An arginine on a β-strand, with both acidic and hydrophobic residues nearby, marked the site on the target, mitochondrial Altered inheritance of mitochondria protein 24 from Dinophyceae. The binder was a 114-residue nanobody.

Target sequence, possibly a single domain: MPFVGLYVKAELENVAKIEFAETTDWTLDVQQSSSDEIRERITINGQEEFEVPNSKGTANFIVKFEGAKAFSTMNMVVAGRKELKDMKTLKGVTLGVYPESAEGKMSLVAIFDCRGAEPCKWYPVGPFTVTSKGGKVFQDVDLSDEDGWCEYDEGSEMSVMISGVGFEFKVVK

Starting nanobody: QVQLVESGGGLVQAGGSLRLSCAASGSISSFFQMGWYRQAPGKQRELVAAIFRSGSTDYADSVKGRFTLSRDNAKNTVYLQMNSLKPEDTAVYYCNVQDYLQYWGQGTQVTVSS

In silico complex, binder last:
């Protein structure tokens, strides 16, 4: 029922943006809405759709928690959905992007439509895309190292760094 | 429906090695995790090692440095290389795989003699 937003925070040096493509594997822990049961490090990808057993619907992620009679589902919410147009939290936000202007602050990057399961942890294992202030594009970036991510933009002669990656899940309205 | 085929258990002397394998079959195209649990007599089942779709791994502290988990994604098979085995590693080892359901193997006995 609720839309749950993933907010990301990062410290950036010489980074113009971090991009979370529509092909992103979102590695999460998800919790059953009605219990303490957790499925750890599941994967949700908005390009993958599965038929929900005994239903006409599809979902990007389905799970049956122990003892549950029904399947729980999650779907990525795409930009431009009608349900999003009046949400205050989306003003000034581009889904799938953490921009330089948000550096050091929580910024909304993804939304999940949750039915019976809710995300509670994010593992930023990538692959993500990072663009330096010099315009160099780094593919296949993994941001899970606690010591941060660092590369060199030879064309602009600058170090490019991302550190202090954090997250928060919040219902969006 | 997923079927699990386990192999590689047995009796080994302390300090020895074994390699367990677990092949998942059926209509499943990928899992978000595969791994091994173990249960010794009178104890609770515990995680030994898991590998996730991302390639990251999780090991119980008691086996770190001695056990290595690997995965062949093309065959949906996970391997557990167990080195420097100790009598304390004696247990039934269960293969576990997960997508939207959890699947368990029947278990394979590992016995480490002193």
């Amino acid at each position: 029922m609720p839309f749950v937003g993933l907010y990301v925070k990062a410290e950036l040096e010489n980074v113009a943006k971090i991009e979370f493509a529509e092909t992103t594997d979102w590695t999460l822990d998800v919790q059953q809405s009605s219990s303490d049961e957790i499925r750890e490090r599941i994967t949700i990808n908005g390009q993958e759709e599965f038929e929900v057993p005994n239903s006409k619907g599809t979902a990007n992620f389905i799970v049956k928690f122990e003892g549950a009679k029904a399947f729980s589902t999650m779907n990525m919410v795409v930009a431009g959905r009608k349900e999003l147009k009046d949400m205050k939290t989306l003003k000034g936000v581009t889904l799938g992007v953490y921009p330089e202007s948000a550096e050091g602050k929580m910024s909304l990057v993804a939304i999940f439509d949750c039915r019976g399961a809710e995300p509670c942890k994010w593992y930023p294992v990538g692959p993500f895309t990072v663009t330096s202030k010099g315009g160099k594009v780094f593919q296949d970036v993994d941001l899970s190292d606690e010591d941060g991510w660092c590369e060199y933009d030879e064309g602009s002669e600058m170090s490019v760094m991302i550190s202090g990656v954090g997250f928060e899940f919040k219902v969006v309205k | 429906q997923v079927q699990l085929v386990e192999s590689g258990g047995g009796l080994v002397q302390a300090g020895g090695s074994l390699r367990l394998s677990c092949a998942a079959s059926g209509s499943i195209s990928s899992f978000f995790q595969m791994g091994w649990y173990r249960q010794a007599p009178g104890k609770q089942r515990e995680l030994v090692a898991a590998i996730f779709r991302s390639g990251s791994t999780d090991y119980a502290d008691s086996v770190k440095g001695r056990f290595t988990l690997s995965r062949d994604n093309a065959k949906n098979t996970v391997y557990l290389q167990m080195n420097s085995l100790k009598p304390e590693d004696t247990a039934v080892y269960y293969c576990n795989v997960q997508d939207y359901l959890q699947y368990w193997g029947q278990g394979t006995q590992v016995t480490v003699s002193s």

That arginine, target R41, lay against binder F52. Numbering runs sequentially along each chain and follows no antibody scheme. Each trial altered the template, meaning the best design up to that point. The structures and binding effects, however plausible, were computed and not measured.

## Trial 1: T57E

T57E placed an acid in CDR2, where threonine had grazed target R41. According to the model, the change likely diminished binding, and it was dropped. No reliable pose emerged to show why an acid near an arginine did not help.

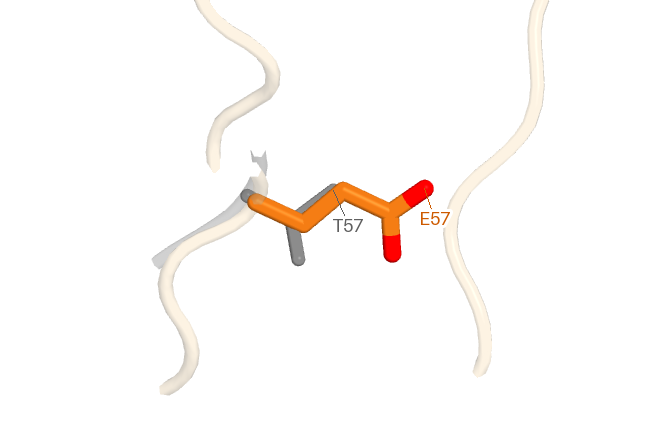
T57E overlaid on the template's pose, old side chain gray and new orange, with no target residue (blue elsewhere) near enough to draw. Only one of the repeated predictions is pictured each time, with dashes for its possible hydrogen bonds; the text counts only contacts that most of the models share.

## Trial 2: F32Y

F32Y added a hydroxyl to a CDR1 ring that rested against target I42 and F61. As a result, predicted affinity was lost, and the template stood. The tyrosine's placement was uncertain, but burying a hydroxyl beside hydrophobic residues may have been costly.

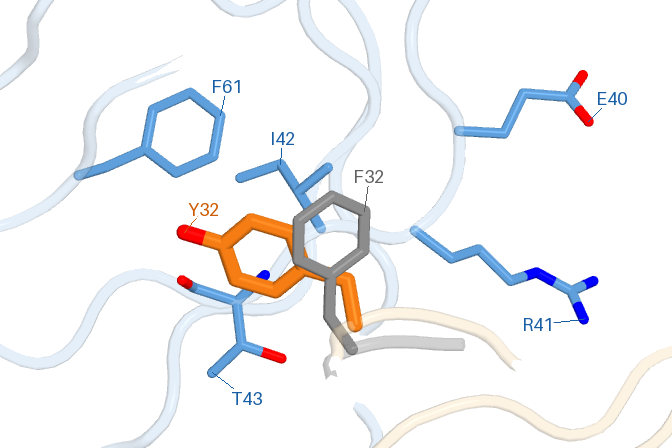
F32Y overlaid on the template's pose, near target I42 and F61.

## Trial 3: S56H and Q102N

S56H enlarged a CDR2 serine that brushed target R41, while Q102N shortened a CDR3 glutamine lying against target R39. The pair was predicted to make the binder less potent than the template and was discarded. Without a dependable structure or separate tests, neither change could be blamed.

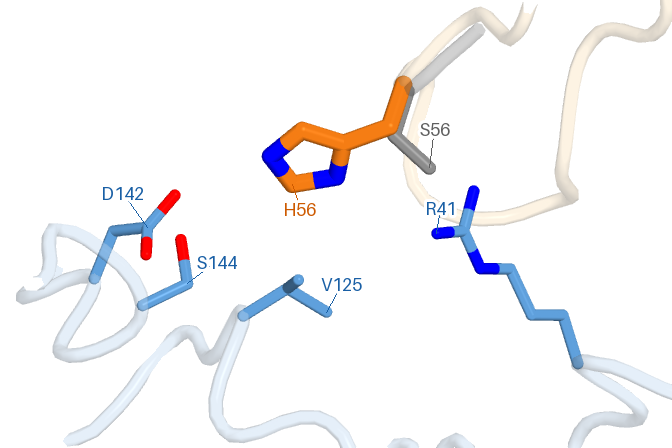
S56H overlaid on the template's pose, near target R41, V125, D142 and S144.

## Trial 4: R53K

R53K replaced a CDR2 arginine that formed salt bridges with target D25 and E48 and leaned on T43. In the model, this likely diminished binding greatly, so arginine stayed. Lysine could not be placed with confidence. It kept the charge, but probably could not span two acids as the broad guanidinium group had.

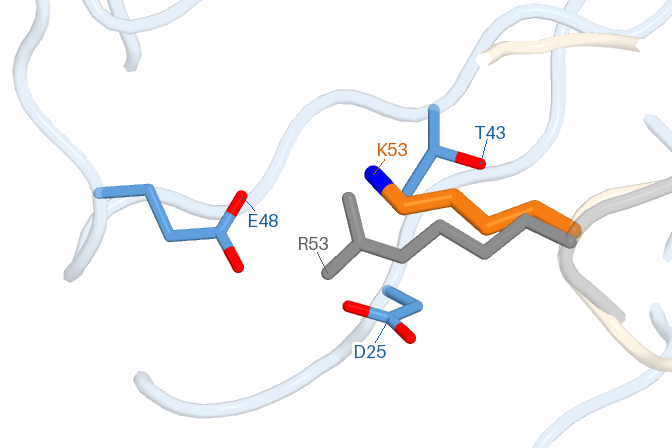
R53K overlaid on the template's pose, with target D25, T43 and E48.

## Trial 5: T57D

T57D put a shorter acid where threonine lightly touched target R41. Computed affinity fell as a result, and the change was dropped. The geometry was unresolved, but the two acids together suggested that this position disfavored negative charge or benefited from threonine's branched shape.

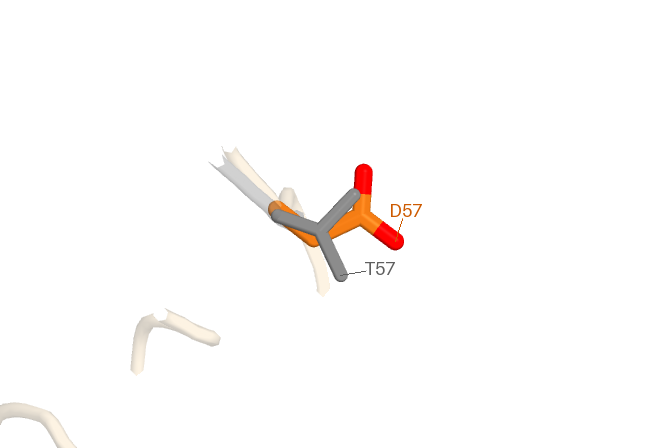
T57D overlaid on the template's pose, with no target residue close enough to draw.

## Trial 6: R53Q

R53Q substituted a neutral amide for the arginine bridging target D25 and E48. The variant was expected to bind far less potently than the template and was set aside. No trustworthy pose was found, though glutamine could not have preserved the salt bridges.

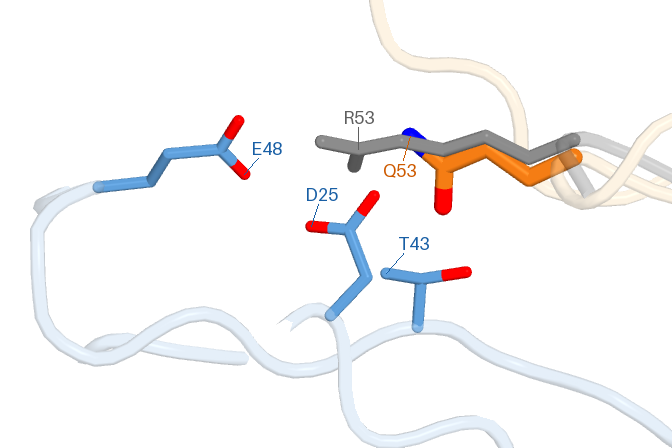
R53Q overlaid on the template's pose, with target D25, T43 and E48.

## Trial 7: L101T

L101T put a smaller, more polar residue in CDR3, where leucine skimmed target K64 and F71. The model indicated that binding likely weakened, so leucine remained. Such light contacts, and an uncertain new pose, left the result unexplained.

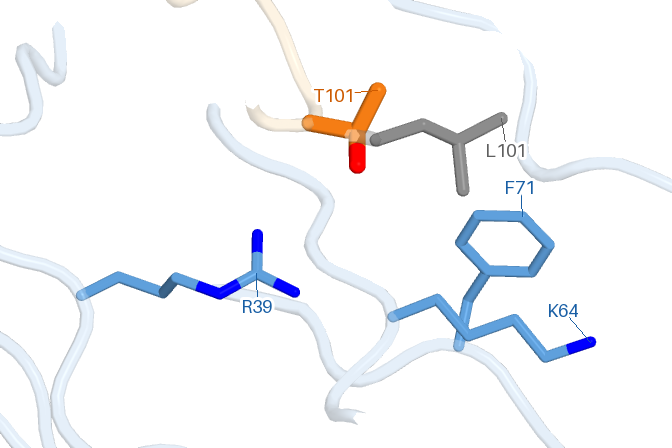
L101T, with target R39, K64 and F71.

## Trial 8: F32Y and R53N

F32Y altered the ring against target I42 and F61, and R53N removed the arginine paired with target D25 and E48. Much predicted affinity was lost, and neither change was kept. The model settled on no clear pose. F32Y had already hurt alone, and losing the salt bridges plausibly added to the cost.

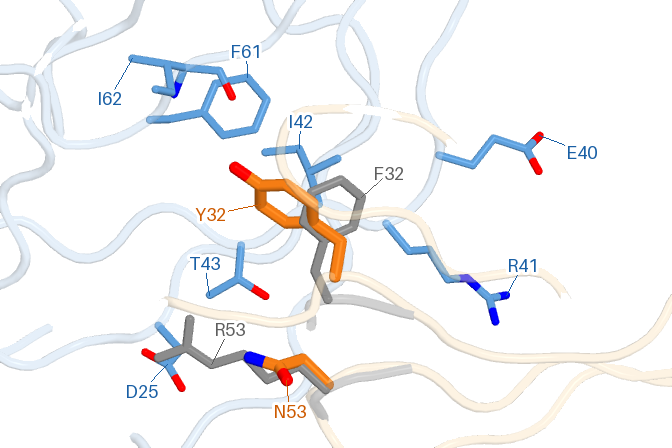
F32Y and R53N overlaid on the template's pose, near target D25, I42, T43 and F61.

## Trial 9: S54F

S54F introduced an aromatic ring where a CDR2 serine sat against target V125. It was predicted to render the binder less potent, so the starting design remained the template. The ring had no reliable placement. Although valine is a reasonable hydrophobic partner, there may have been too little room.

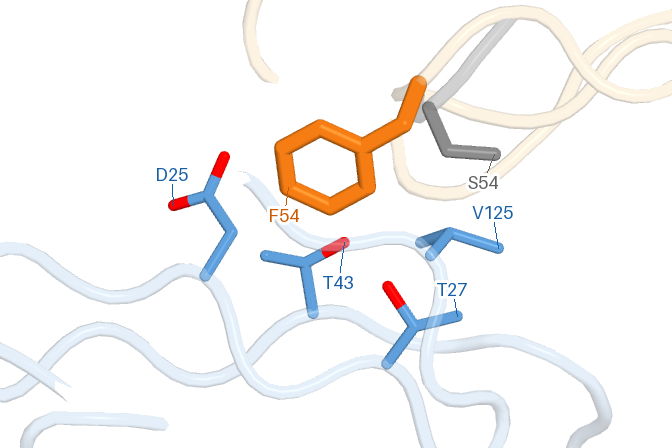
S54F overlaid on the template's pose, with target D25, T27, T43 and V125.

## Trial 10: F32G and Y100F

F32G removed the ring touching target I42 and F61. Y100F removed the hydroxyl from a CDR3 tyrosine that contacted target I62 and F71 and shared a backbone hydrogen bond with target K64. From the model's results, the pair likely enhanced binding, and this variant became the template.

G32 only grazed target R41 and T43, while F100 lay against target F50 and I62 and kept the backbone bond. Elsewhere, binder Q33 met target R41, binder Y37 hydrogen-bonded to target E40, and binder F52 reached target Y123. Shedding bulk may have let the surfaces settle together, but neither change was tested alone.

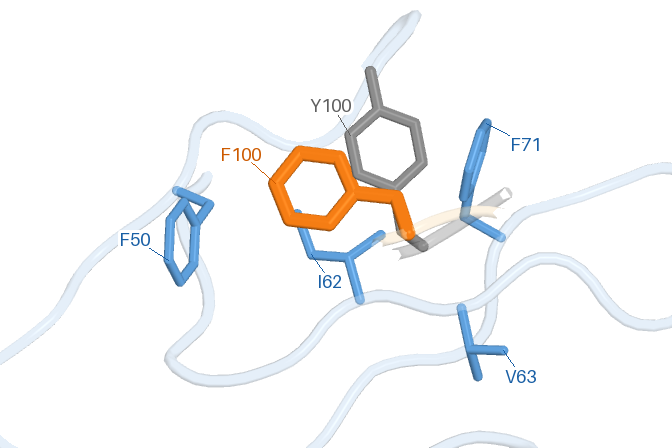
Y100F, with target F50, I62, V63 and F71.

## Trial 11: G32L and F100W

G32L added a side chain beside target R41 and T43, and F100W enlarged the ring on target F50 and I62. Computed affinity dropped sharply, and both were discarded. No convincing pose resulted, though crowding at either position was a possible cause.

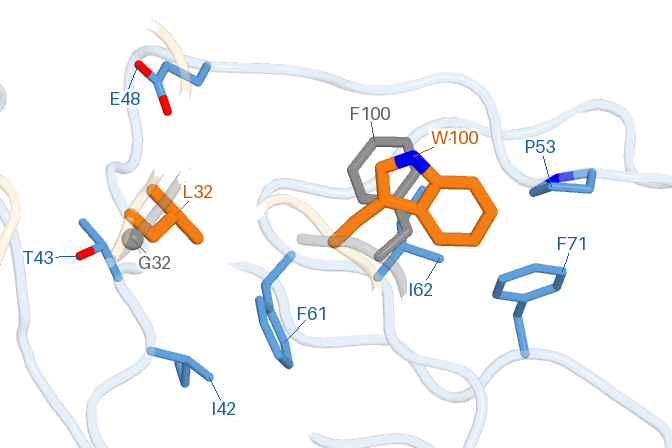
G32L and F100W overlaid on the template's pose, near target I42, T43, I62 and F71.

## Trial 12: D58Y

D58Y replaced a CDR2 aspartate that, in this template, formed a salt bridge with target R41. The variant was expected to be a far less potent binder and was not kept. Its pose was doubtful, but the template may have depended on that charge pair.

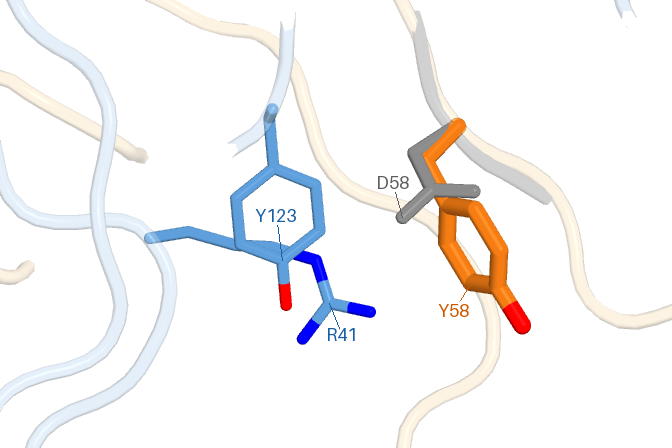
D58Y overlaid on the template's pose, with target R41 and Y123.

## Trial 13: D58E

D58E lengthened the acid paired with target R41 by one methylene. According to the model, binding likely diminished greatly, and aspartate stayed. The new contacts could not be established. Since charge was conserved, reach and geometry probably mattered in this template.

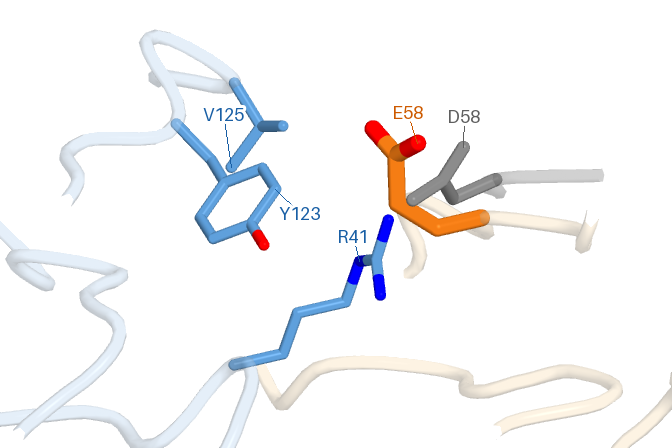
D58E, with target R41, Y123 and V125.

## Trial 14: Q33M

Q33M exchanged a CDR1 glutamine resting on target R41 for a nonpolar residue of similar length. The result was a large loss of predicted affinity, so the template held. Methionine's position was unclear, but the amide's ability to hydrogen-bond may have been needed beside the target strand.

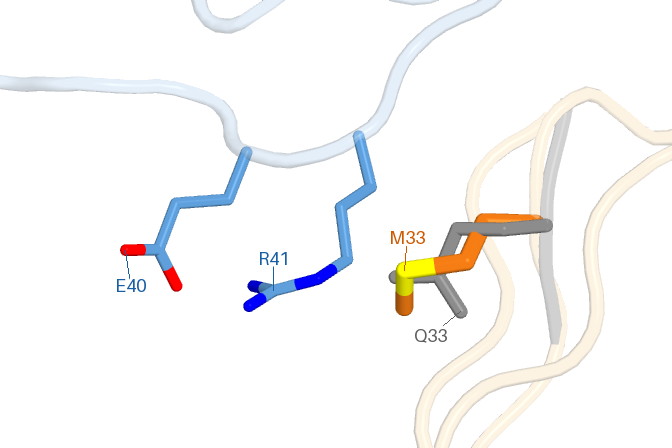
Q33M overlaid on the template's pose, with target E40 and R41.

## Trial 15: G32N

G32N placed a small amide where glycine had scarcely reached target R41 and T43. It was predicted to make the binder far more potent than the template and was carried forward.

N32 nestled against target I42 and hydrogen-bonded to the backbone of target T43. The pose shifted, bringing binder F52, R53 and D58 against target T43, F50 and R41, respectively. Binder Q33 lost its packing against target R41, and binder F52 left target Y123 and V125. Asparagine probably suited the strand because it offered a hydrogen bond with little bulk.

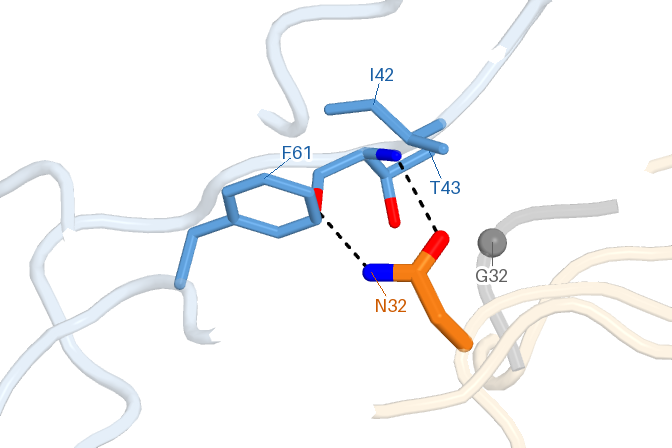
G32N, with target I42, T43 and F61.

## Trial 16: D58Y

D58Y came up again, now replacing an aspartate that both lay against target R41 and formed a salt bridge with it. The model indicated that it likely enhanced binding, and it joined the template.

Y58 stayed against target R41 without the salt bridge, and binder F52 lost contact with target T27. Aromatic rings can pair favorably with arginine, and the shifted pose may have allowed an arrangement unavailable in trial 12. The same change thus had opposite predicted effects in templates differing only at position 32.

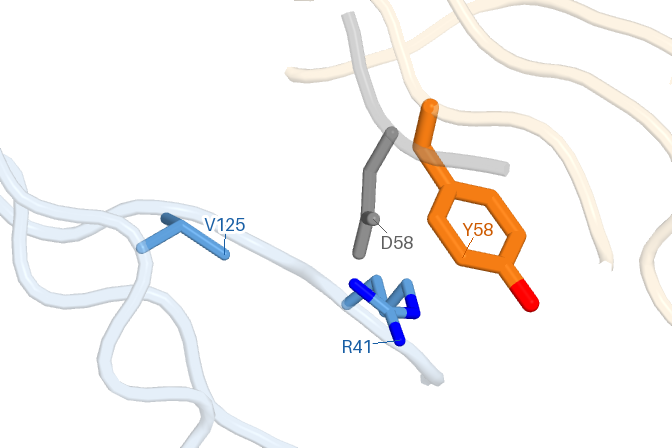
D58Y, with target R41 and V125.

## Trial 17: F100Y and Q102D

F100Y restored a hydroxyl to the ring now surrounded by target F50, P53, I62 and F71. Q102D put an acid where glutamine met target R39. Modelled affinity fell steeply, and both were dropped. With no secure pose, a buried hydroxyl and a shortened side chain at 102 both remained possible causes.

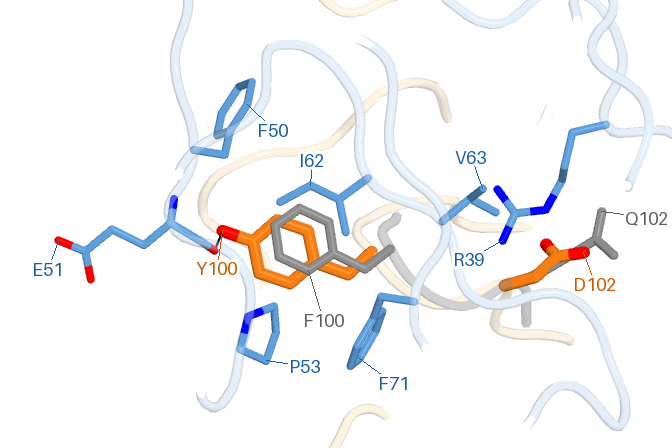
F100Y and Q102D, near target R39, F50, P53, I62 and F71.

## Trial 18: N32Y

N32Y replaced the asparagine that touched target I42 and hydrogen-bonded to the backbone and side chain of target T43. The variant was expected to bind far less potently, so asparagine stayed.

Y32 instead lay against target F50 and F61 and bonded to the backbone of target I62, while binder Q33 lost its hydrogen bond to the backbone of target R41. The new contacts apparently could not repay the lost bonds along the strand.

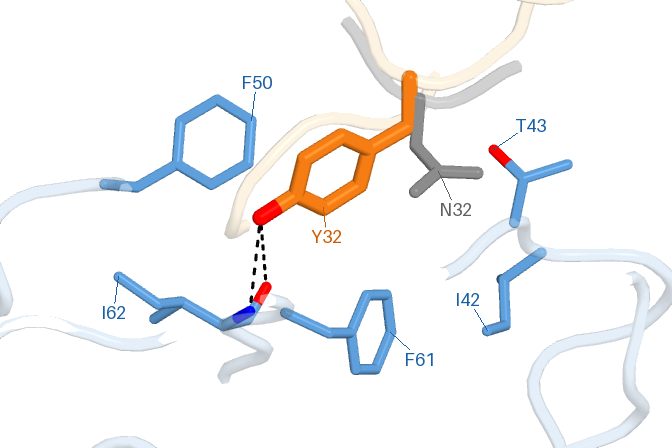
N32Y, with target I42, T43, F50, F61 and I62.

## What the predictions favored

The best design came from trial 16. It carried F32N, D58Y and Y100F and was predicted to bind far better than the start, with a confidently modelled interface.

Final nanobody: QVQLVESGGGLVQAGGSLRLSCAASGSISSFNQMGWYRQAPGKQRELVAAIFRSGSTYYADSVKGRFTLSRDNAKNTVYLQMNSLKPEDTAVYYCNVQDFLQYWGQGTQVTVSS

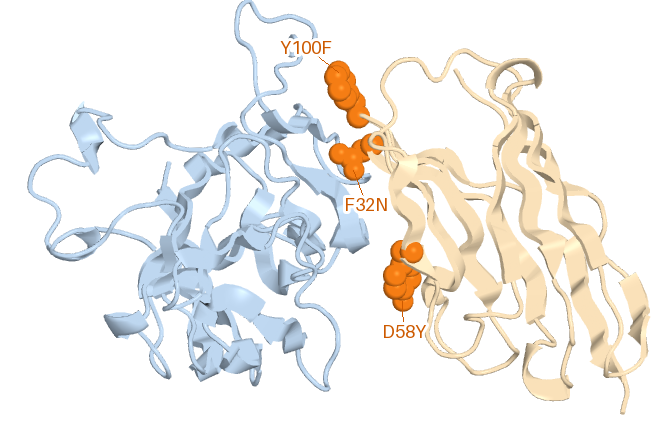
The final complex, target pale blue and binder pale orange, with side chains that differ from the start as orange spheres.

The predictions favored polar partners along the target strand from R39 to T43. Binder N32 hydrogen-bonded to target T43, binder Q33 to the backbone of target E40 and R41, binder Y37 to target E40, and binder Q98 to target R39. Binder L47, F52 and Y58 gathered around target R41, although tyrosine at 58 was favored only once N32 was present.

Beyond that strand, the predictions favored arginine at binder position 53, paired with target E48, and even lysine was a poor substitute. Binder F100 occupied the hydrophobic patch of target F50, P53, I62 and F71 while bonding through its backbone to target K64, though its advantage over other rings was never isolated. Binder L101 and Q102 rested against target K64 and R39, respectively.

On the binder, the predictions argued against tyrosine at 32, methionine at 33, replacing R53, phenylalanine at 54, acids at 57 and threonine at 101. Overall, they favored compact hydrogen-bonding groups along the strand, an arginine for the nearby acid, and aromatic rings against target R41 and the hydrophobic patch.